# Designing a minibinder for the methionine-rich face of PCu(A)C

A methionine on an exposed strand, lying near a histidine and several more methionines, is the signature residue of this site. The target is the copper chaperone PCu(A)C from Leeia, and the binder is a 91-residue miniprotein. All structures here are models, and every gain, loss or lack of change in affinity is a computed estimate.

Target sequence: MKLKHLALGISALSVMTFAGAHEFKAGNLVIQHPWARESMPNMNMGAFYFKIENTGNSADTLLAVDNADVADKMQLHTNLTENGIMKMRPVTDVVIAPKSTLEFKPQSYHVMVFGIKKPMKKGDSLPITLHFKNAGDVKVEVHVEAADAMH

Starting binder sequence: EEEEEEEEREIERLVSLILFLLKINGINPRNIKKLRVKDKDGEIDIFIEVEDDDETRKFEFDSPFPGKTQEIAEAAAQLLKERYGLPVESN

Predicted starting complex, target first:
């Protein structure tokens, strides 16, 4: 009888605490809906996406994203169109202007992920750390979605 | 030799990266008109021209790929041509 009550209590706490996993706050920054597509067959690469809202009066800067338990390397990338060509390039120092929201999404800013340790599967939750110049280190959970999920 | 095995792994990684880039950008391989992979100042530069329903789209990707980038790029281009039938251009 005691084990059933304990298991129920643990389950209830897990459900309640996980409800905040789609929004992560650090000072004036709000990181919203971190997500990824499930892994492609025979591929150890991926891309992570999220929104960063800056509610403050000063800019902040995303410097890096990492977690060695998830992947060997993560790099910030952007897409631009120049002279009719869509160009994807690595970037450093992604600035989030005051009172603004910057969205990482397909064909825009994104996190390229190299050397993924385990294939990502729909429903997985992956911890990563965002390193901001002013807000510091912010731990978030990336939700892995189906390959064809809408965003 | 150990160096040759590492180069083969790097070639396969570059091929995988290119296929991944096609996927995340919604590029159907059947619609590729031109694909170029080359060394550009020690980095891998990937150019893709896509033709779909009379619309032409062009993509350029920089790949932060360490190593002997020219040899790796040439070998990856050859594998993309031979293994996947992609219309790979020479430099």
């Amino acid at each position: 009888m005691k084990l059933k009550h304990l298991a129920l209590g643990i389950s209830a706490l897990s459900v309640m605490t996980f409800a905040g996993a789609h929004e992560f706050k650090a000072g004036n920054l709000v990181i919203q809906h971190p997500w990824a597509r499930e892994s492609m067959p025979n591929m150890n690469m991926g891309a992570f996406y999220f929104k960063i809202e800056n509610t403050g009066n000063s800019a902040d800067t995303l410097l890096a994203v990492d977690n060695a338990d998830v992947a060997d390397k993560m790099q910030l990338h952007t897409n631009l169109t120049e002279n009719g060509i869509m160009k994807m390039r690595p970037v450093t120092d992604v600035v989030i202007a005051p009172k603004s929201t910057l969205e990482f999404k397909p064909q825009s800013y994104h996190v390229m992920v190299f050397g993924i340790k385990k294939p990502m599967k729909k429903g997985d939750s992956l911890p990563i750390t965002l390193h901001f110049k002013n807000a510091g280190d912010v731990k978030v959970e990336v939700h892995v979605e189906a390959a064809d999920a809408m965003h | 030799e150990e160096e040759e095995e590492e180069e083969e792994r790097e070639i396969e990684r570059l091929v995988s990266l290119i296929l991944f880039l096609l996927k995340i950008n919604g590029i159907n391989p059947r619609n590729i008109k031109k694909l170029r992979v080359k060394d550009k100042d020690g980095e891998i530069d990937i150019f893709i021209e896509v033709e779909d329903d009379d619309e032409t789209r062009k993509f350029e990707f920089d790949s932060p790929f360490p190593g002997k980038t020219q040899e790796i790029a040439e070998a990856a281009a050859q594998l993309l041509k031979e293994r996947y039938g992609l219309p790979v251009e020479s430099n």

The binder's first helix lays Leu17, Phe20, Leu21 and Lys23 against target Met40, Met43, Met45, Gly46, Met88 and Met112. Its third strand pairs with the target backbone at Met86 and Met88, while binder Glu60 and Asp62 form salt bridges with target Lys87 and Arg89.

Mutations are always in the binder. Each mutant is compared with the reference, meaning the best design so far, initially the starting sequence.

## F59I/E60W

With F59I/E60W, predicted affinity decreases, and neither mutation is kept. On the binder's third strand, Ile59 touches target Met86 just as Phe59 does. Trp60 keeps the backbone hydrogen bonds and still leans on target Lys87, but cannot form the salt bridge. The cost could come from that lost charge pair, the bulky indole or the smaller side chain at 59.

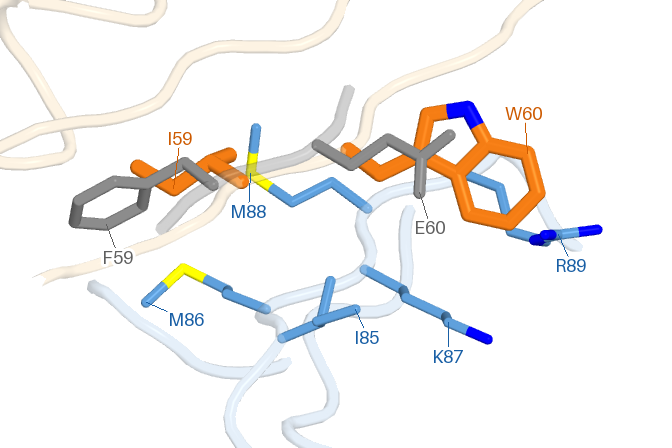
E60W and F59I beside target Met86, Lys87 and Met88, with old side chains in gray, new ones in orange and target residues in blue. Only one of the repeated predictions is pictured each time, with dashes for its possible hydrogen bonds; the discussion ignores those that don't recur across predictions.

## K23H/S63L

K23H/S63L leaves predicted affinity about the same, so the reference stands. In the helix, His23 takes over the contact of Lys23 with target Met40. Binder position 63, on the third strand, has no lasting contact as either serine or leucine. An essentially unchanged interface fits the flat result.

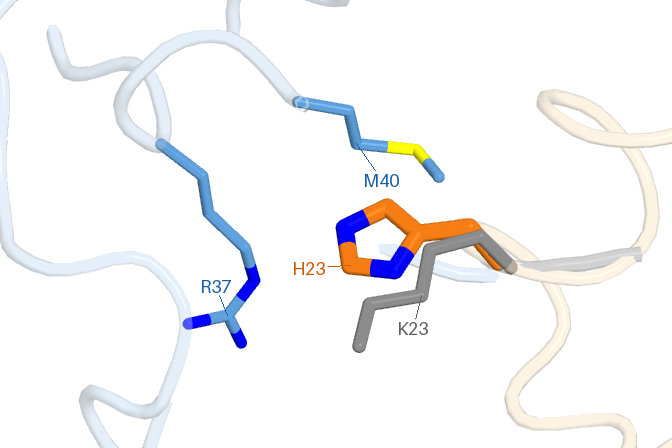
K23H near target Arg37 and Met40.

## R30K/D62H

Predicted affinity holds level for R30K/D62H, which is not adopted. Binder position 30 is in a loop and makes no stable contact either way. His62 gives up the salt bridge to target Arg89 and gains a backbone hydrogen bond to target Met88. Binder Phe61 now reaches target His77, while Glu60 loses its salt bridge. Either the gains offset the losses, or these charge pairs are worth little.

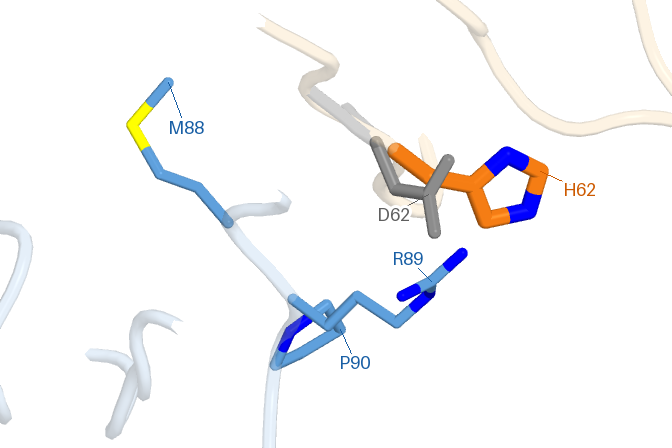
D62H alongside target Met88, Arg89 and Pro90.

## F20I/E60D

F20I/E60D decreases predicted affinity and is dropped. In the helix, Phe20 spans target Met43, Met45, Gly46 and Met112, whereas Ile20 reaches only Met43 and Met45. A flat ring plausibly covers the surface over a glycine better than a short, branched side chain does. Asp60 also loses the salt bridge to target Lys87 and the backbone bond to Met88, so either mutation could be responsible. New contacts from binder Arg13, Ser16 and Leu19 do not compensate.

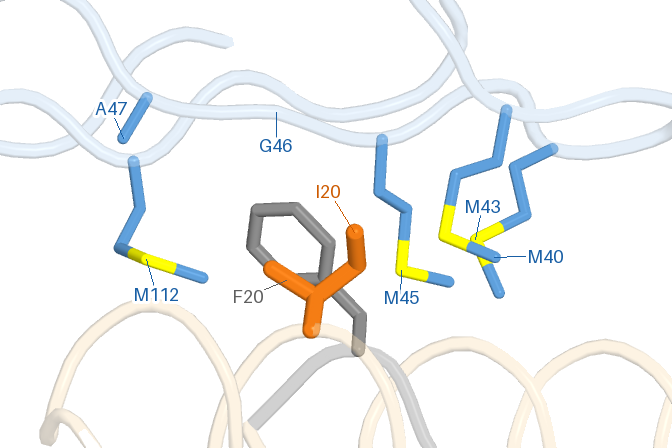
F20I among target Met43, Met45, Gly46 and Met112.

## S16I/E60K

S16I/E60K has no appreciable effect on predicted affinity, and the reference stays. Ile16 turns a glancing helix contact with target Met43 and Met45 into real packing. Lys60 removes the salt bridge but keeps the backbone bonds and still lies along target Lys87. Tolerating a charge reversal suggests that the bridge is dispensable, although Ile16 and new contacts from binder Asn25, Phe61 and Ser63 may mask a penalty.

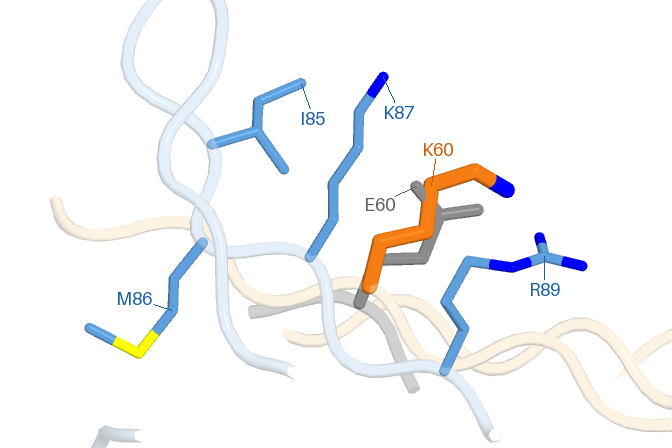
E60K next to target Ile85, Met86, Lys87 and Arg89.

## R13Y/L19K

For R13Y/L19K, predicted affinity is essentially unchanged, and the pair is set aside. Both positions are in the helix. Tyr13 rests on target Met45, which Arg13 only brushes, and position 19 stays marginal to target Met43. Binder Asn25 and Phe61 gain contacts, while Glu60 stops lying against target Lys87. Extra contact evidently does not guarantee a better prediction.

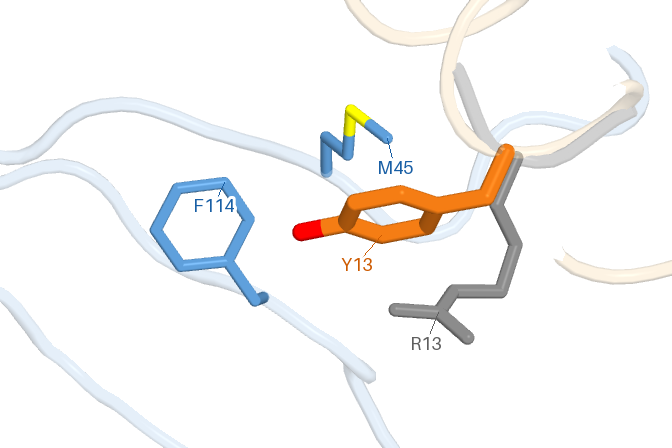
R13Y near target Met45 and Phe114.

## R13F/I24L

Predicted affinity increases with R13F/I24L, which becomes the reference. Phe13 settles against both target Met45 and Phe114, the latter a contact not seen with Tyr13. A nonpolar ring suits this pairing of thioether and aromatic side chains. Farther along the helix, Ile24 grazes target Met88 and Met112, and Leu24 instead grazes Ala47 and Tyr49. The contacts point toward Phe13, but the two mutations are not tested apart.

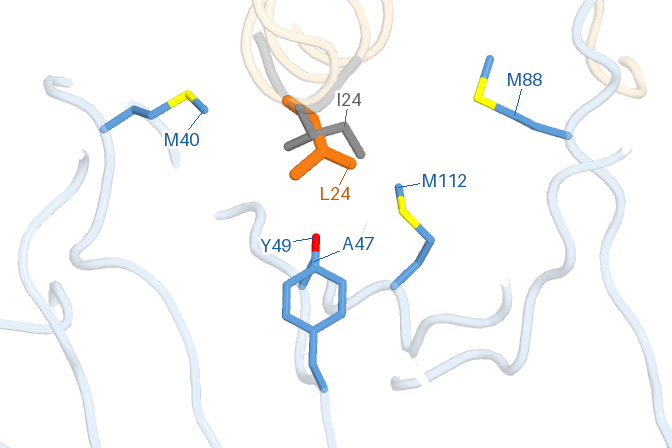
I24L amid target Ala47, Tyr49, Met88 and Met112.

## K23H/D62T

K23H/D62T brings an increase in predicted affinity, and both mutations carry forward. His23 again preserves the contact with target Met40. Thr62 trades the salt bridge with target Arg89 for a backbone hydrogen bond to Met88, and binder Glu43 now pairs with that arginine. Binder Phe61 and Ser63 gain contacts with target His77 and Pro90, respectively.

Threonine favors strand conformations and may steady this end of the pairing. The backbone bond alone is an unlikely explanation, since His62 makes it in a neutral mutant. K23H also appears in a neutral mutant, which hints at Thr62 as the contributor without isolating it.

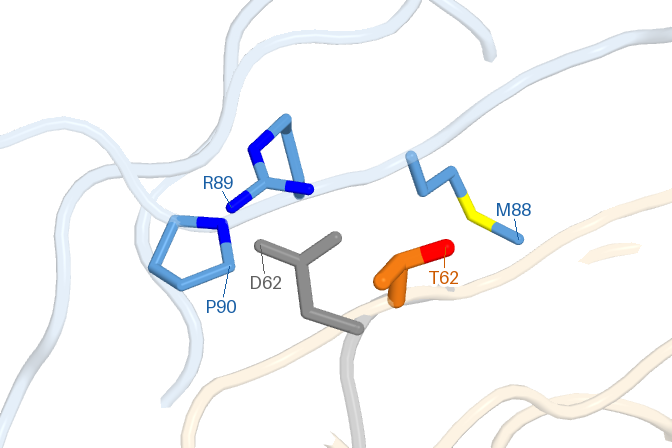
D62T beside target Met88, Arg89 and Pro90.

## K58R/F61Y

With K58R/F61Y, predicted affinity increases, making this the new reference. On the third strand, Arg58 does what Lys58 does, lying against target Ile85 and bonding to the backbone of Met86. Tyr61 keeps the ring contacts with target His77 and Met88 and adds a hydrogen bond to His77. Binder Leu24 also comes to rest on Met88. The hydroxyl is the likeliest source of the gain, since it gives the imidazole a polar partner without sacrificing packing, though Arg58 may contribute.

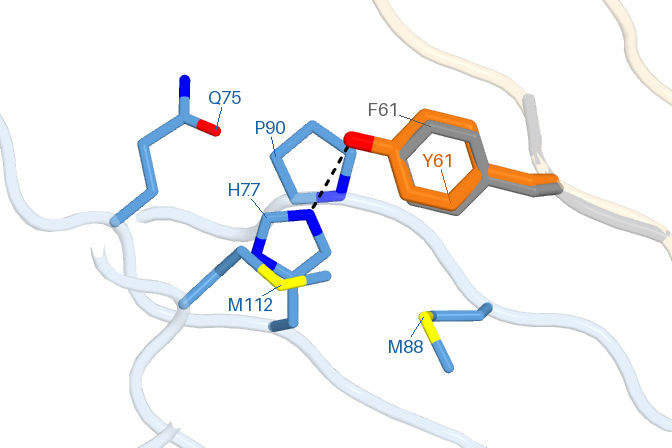
F61Y near target Gln75, His77, Met88 and Met112.

## Y61A/P64E

Y61A/P64E causes a large decrease in predicted affinity and is discarded. Ala61 loses target His77 entirely and scarcely reaches Met88. In the following loop, Glu64 loses the faint contact of Pro64 with target Pro90. Binder Leu24 also leaves target Met112, and Ser63 leaves Pro90. Removing the ring probably opens a gap that loosens its neighbors, although replacing a rigid proline could hurt too.

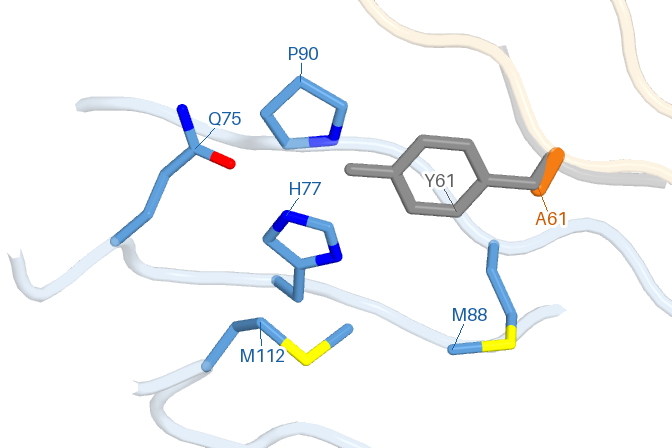
Y61A facing target His77, Met88 and Pro90.

## L24Q/E60D

Predicted affinity decreases for L24Q/E60D, so the reference is retained. Gln24 gains a hydrogen bond to target His110 but gives up the contacts of Leu24 with Met88 and Met112. Asp60 preserves the backbone bonds of Glu60. A polar amide looks like a poor replacement for leucine between methionines. Aspartate is also a weak strand former, however, and E60D has already appeared in a mutant with lower predicted affinity.

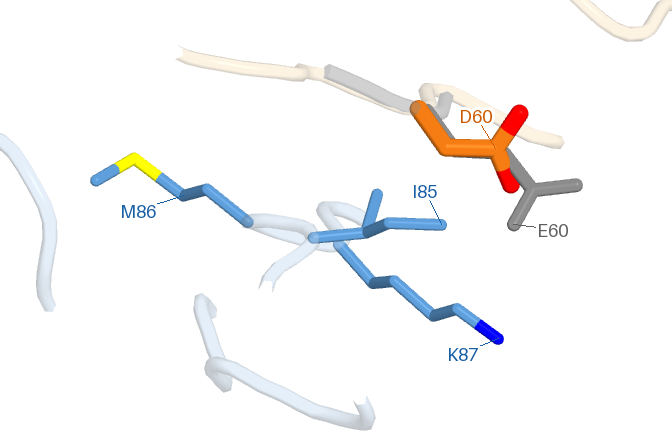
E60D beside target Ile85, Met86 and Lys87.

## Y61F/T62D

Y61F/T62D, which restores two starting residues, decreases predicted affinity and is not kept. Phe61 stays on target Met88 but loses both the hydrogen bond and the packing with His77. Asp62 retains the backbone bond to Met88 and recovers the salt bridge to target Arg89. That charge pair apparently cannot make up for what tyrosine and threonine provide together.

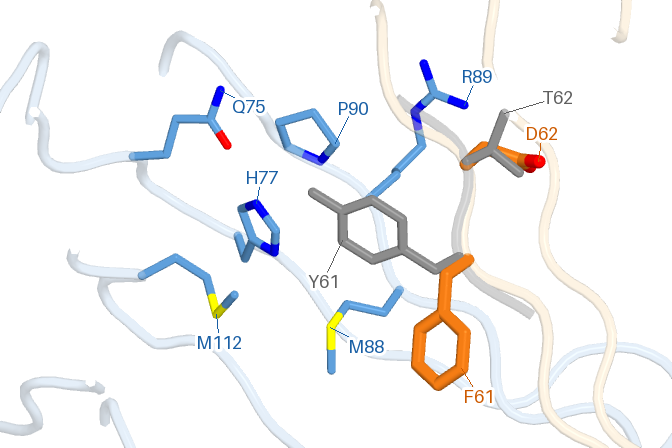
Y61F and T62D with target His77, Met88 and Arg89.

## Y61L/T62D

Predicted affinity decreases sharply with Y61L/T62D, and the reference again stands. Leu61 touches target Met88 but not His77. Asp62 reaches target Arg89 and Pro90 but lacks the backbone bond. Binder Leu24 loses both its methionines and Ser63 loses Pro90, despite new contacts from Phe20 and Glu60.

This mutant differs from the previous one only at position 61, so the deeper loss traces to leucine in place of phenylalanine. The site seems to need a ring's shape as well as its hydrophobicity.

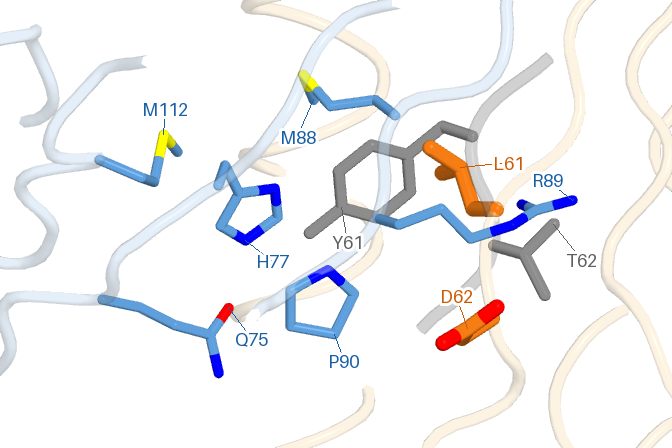
Y61L and T62D with target His77, Met88, Arg89 and Pro90.

## H23Y/E60Y

The H23Y/E60Y mutant shows a large decrease in predicted affinity and is left behind. Tyr23 keeps target Met40, adds Met43 and Ala147, and hydrogen-bonds to the backbone of Glu38. Tyr60 keeps the strand pairing and lies on target Ile85 and Lys87. Both look like local gains, yet binder Leu24 loses target Met88 and Met112, and Tyr61 loses its hydrogen bond to His77. The added bulk may shift the binder enough to spoil these central contacts.

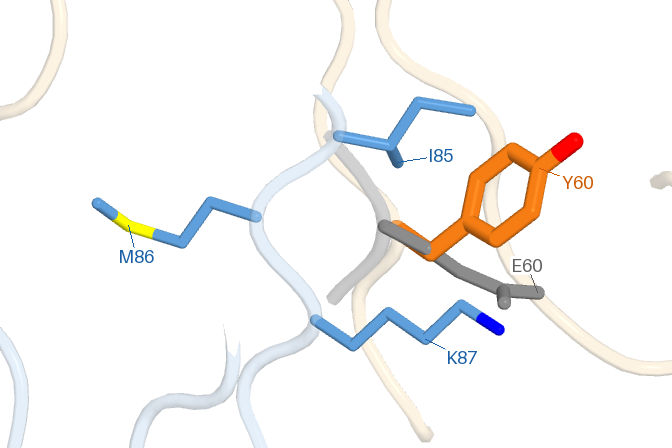
E60Y against target Ile85, Met86 and Lys87.

## F20D/L24M

Under F20D/L24M, predicted affinity decreases steeply, and neither mutation is adopted. Asp20 still touches target Met43 and Met45 but loses Gly46 and Met112. Met24 spreads across that same patch and Ala47, leaving Met88. Binder Phe13 loses target Met45 and Phe114, and Tyr61 loses its hydrogen bond. A carboxylate among methionines is costly to desolvate and probably unsettles the helix's fit, though Met24 may share the blame.

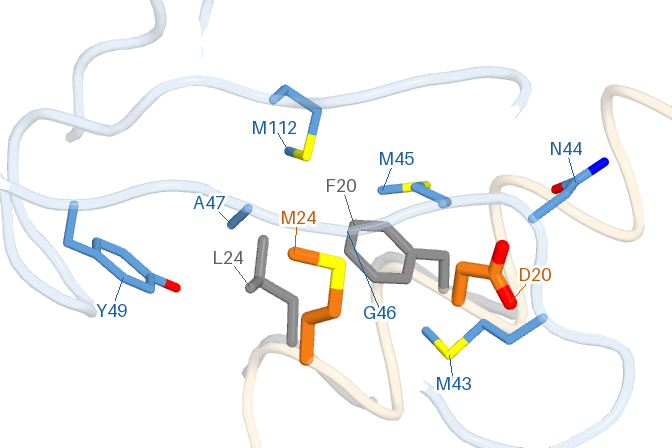
L24M and F20D among target Met43, Met45, Gly46, Ala47 and Met112.

## The resulting design

The best design overall carries R13F/K23H/I24L/K58R/F61Y/D62T. Its predicted affinity is far higher than that of the starting binder, and its interface is modelled with confidence.

Final binder sequence: EEEEEEEEREIEFLVSLILFLLHLNGINPRNIKKLRVKDKDGEIDIFIEVEDDDETRRFEYTSPFPGKTQEIAEAAAQLLKERYGLPVESN

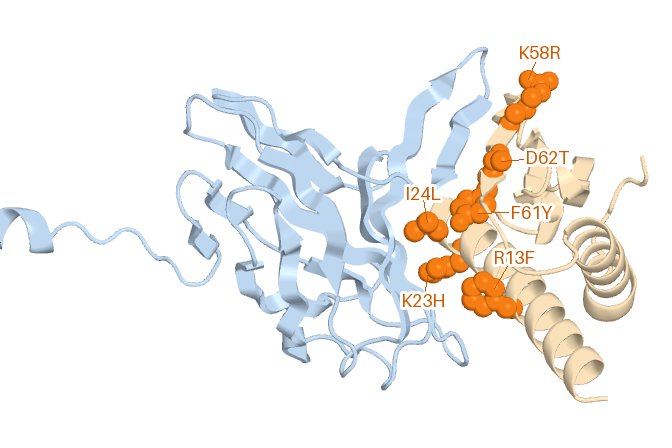
The final complex, with the target in pale blue, the binder in pale orange and side chains that differ from the start as orange spheres.

## What this target wants

The predictions favor a nonpolar helix face over the target's methionines. Binder Phe13 covers target Met45 and Phe114, Leu17 adds to Met45, Phe20 spans Met43, Met45, Gly46 and Met112, and Leu24 sits between Met88 and Met112. At the edge, histidine or lysine at binder position 23 serves for target Met40.

They also favor a binder strand, positions 58 to 62, paired with the backbone of target Met86 and Met88. Position 61 does best as tyrosine, whose ring covers target Met88 and His77 while it hydrogen-bonds to the histidine. Threonine is the preferred residue at 62, and the final design needs neither of the starting salt bridges.

The changes to avoid, judging mostly from paired mutations, are losing the ring at binder position 20 or 61, putting polar groups at 20 or 24, and placing aspartate or a large aromatic at 60. New peripheral contacts are not predicted to help when they come at the expense of those made by binder Leu24 and Tyr61.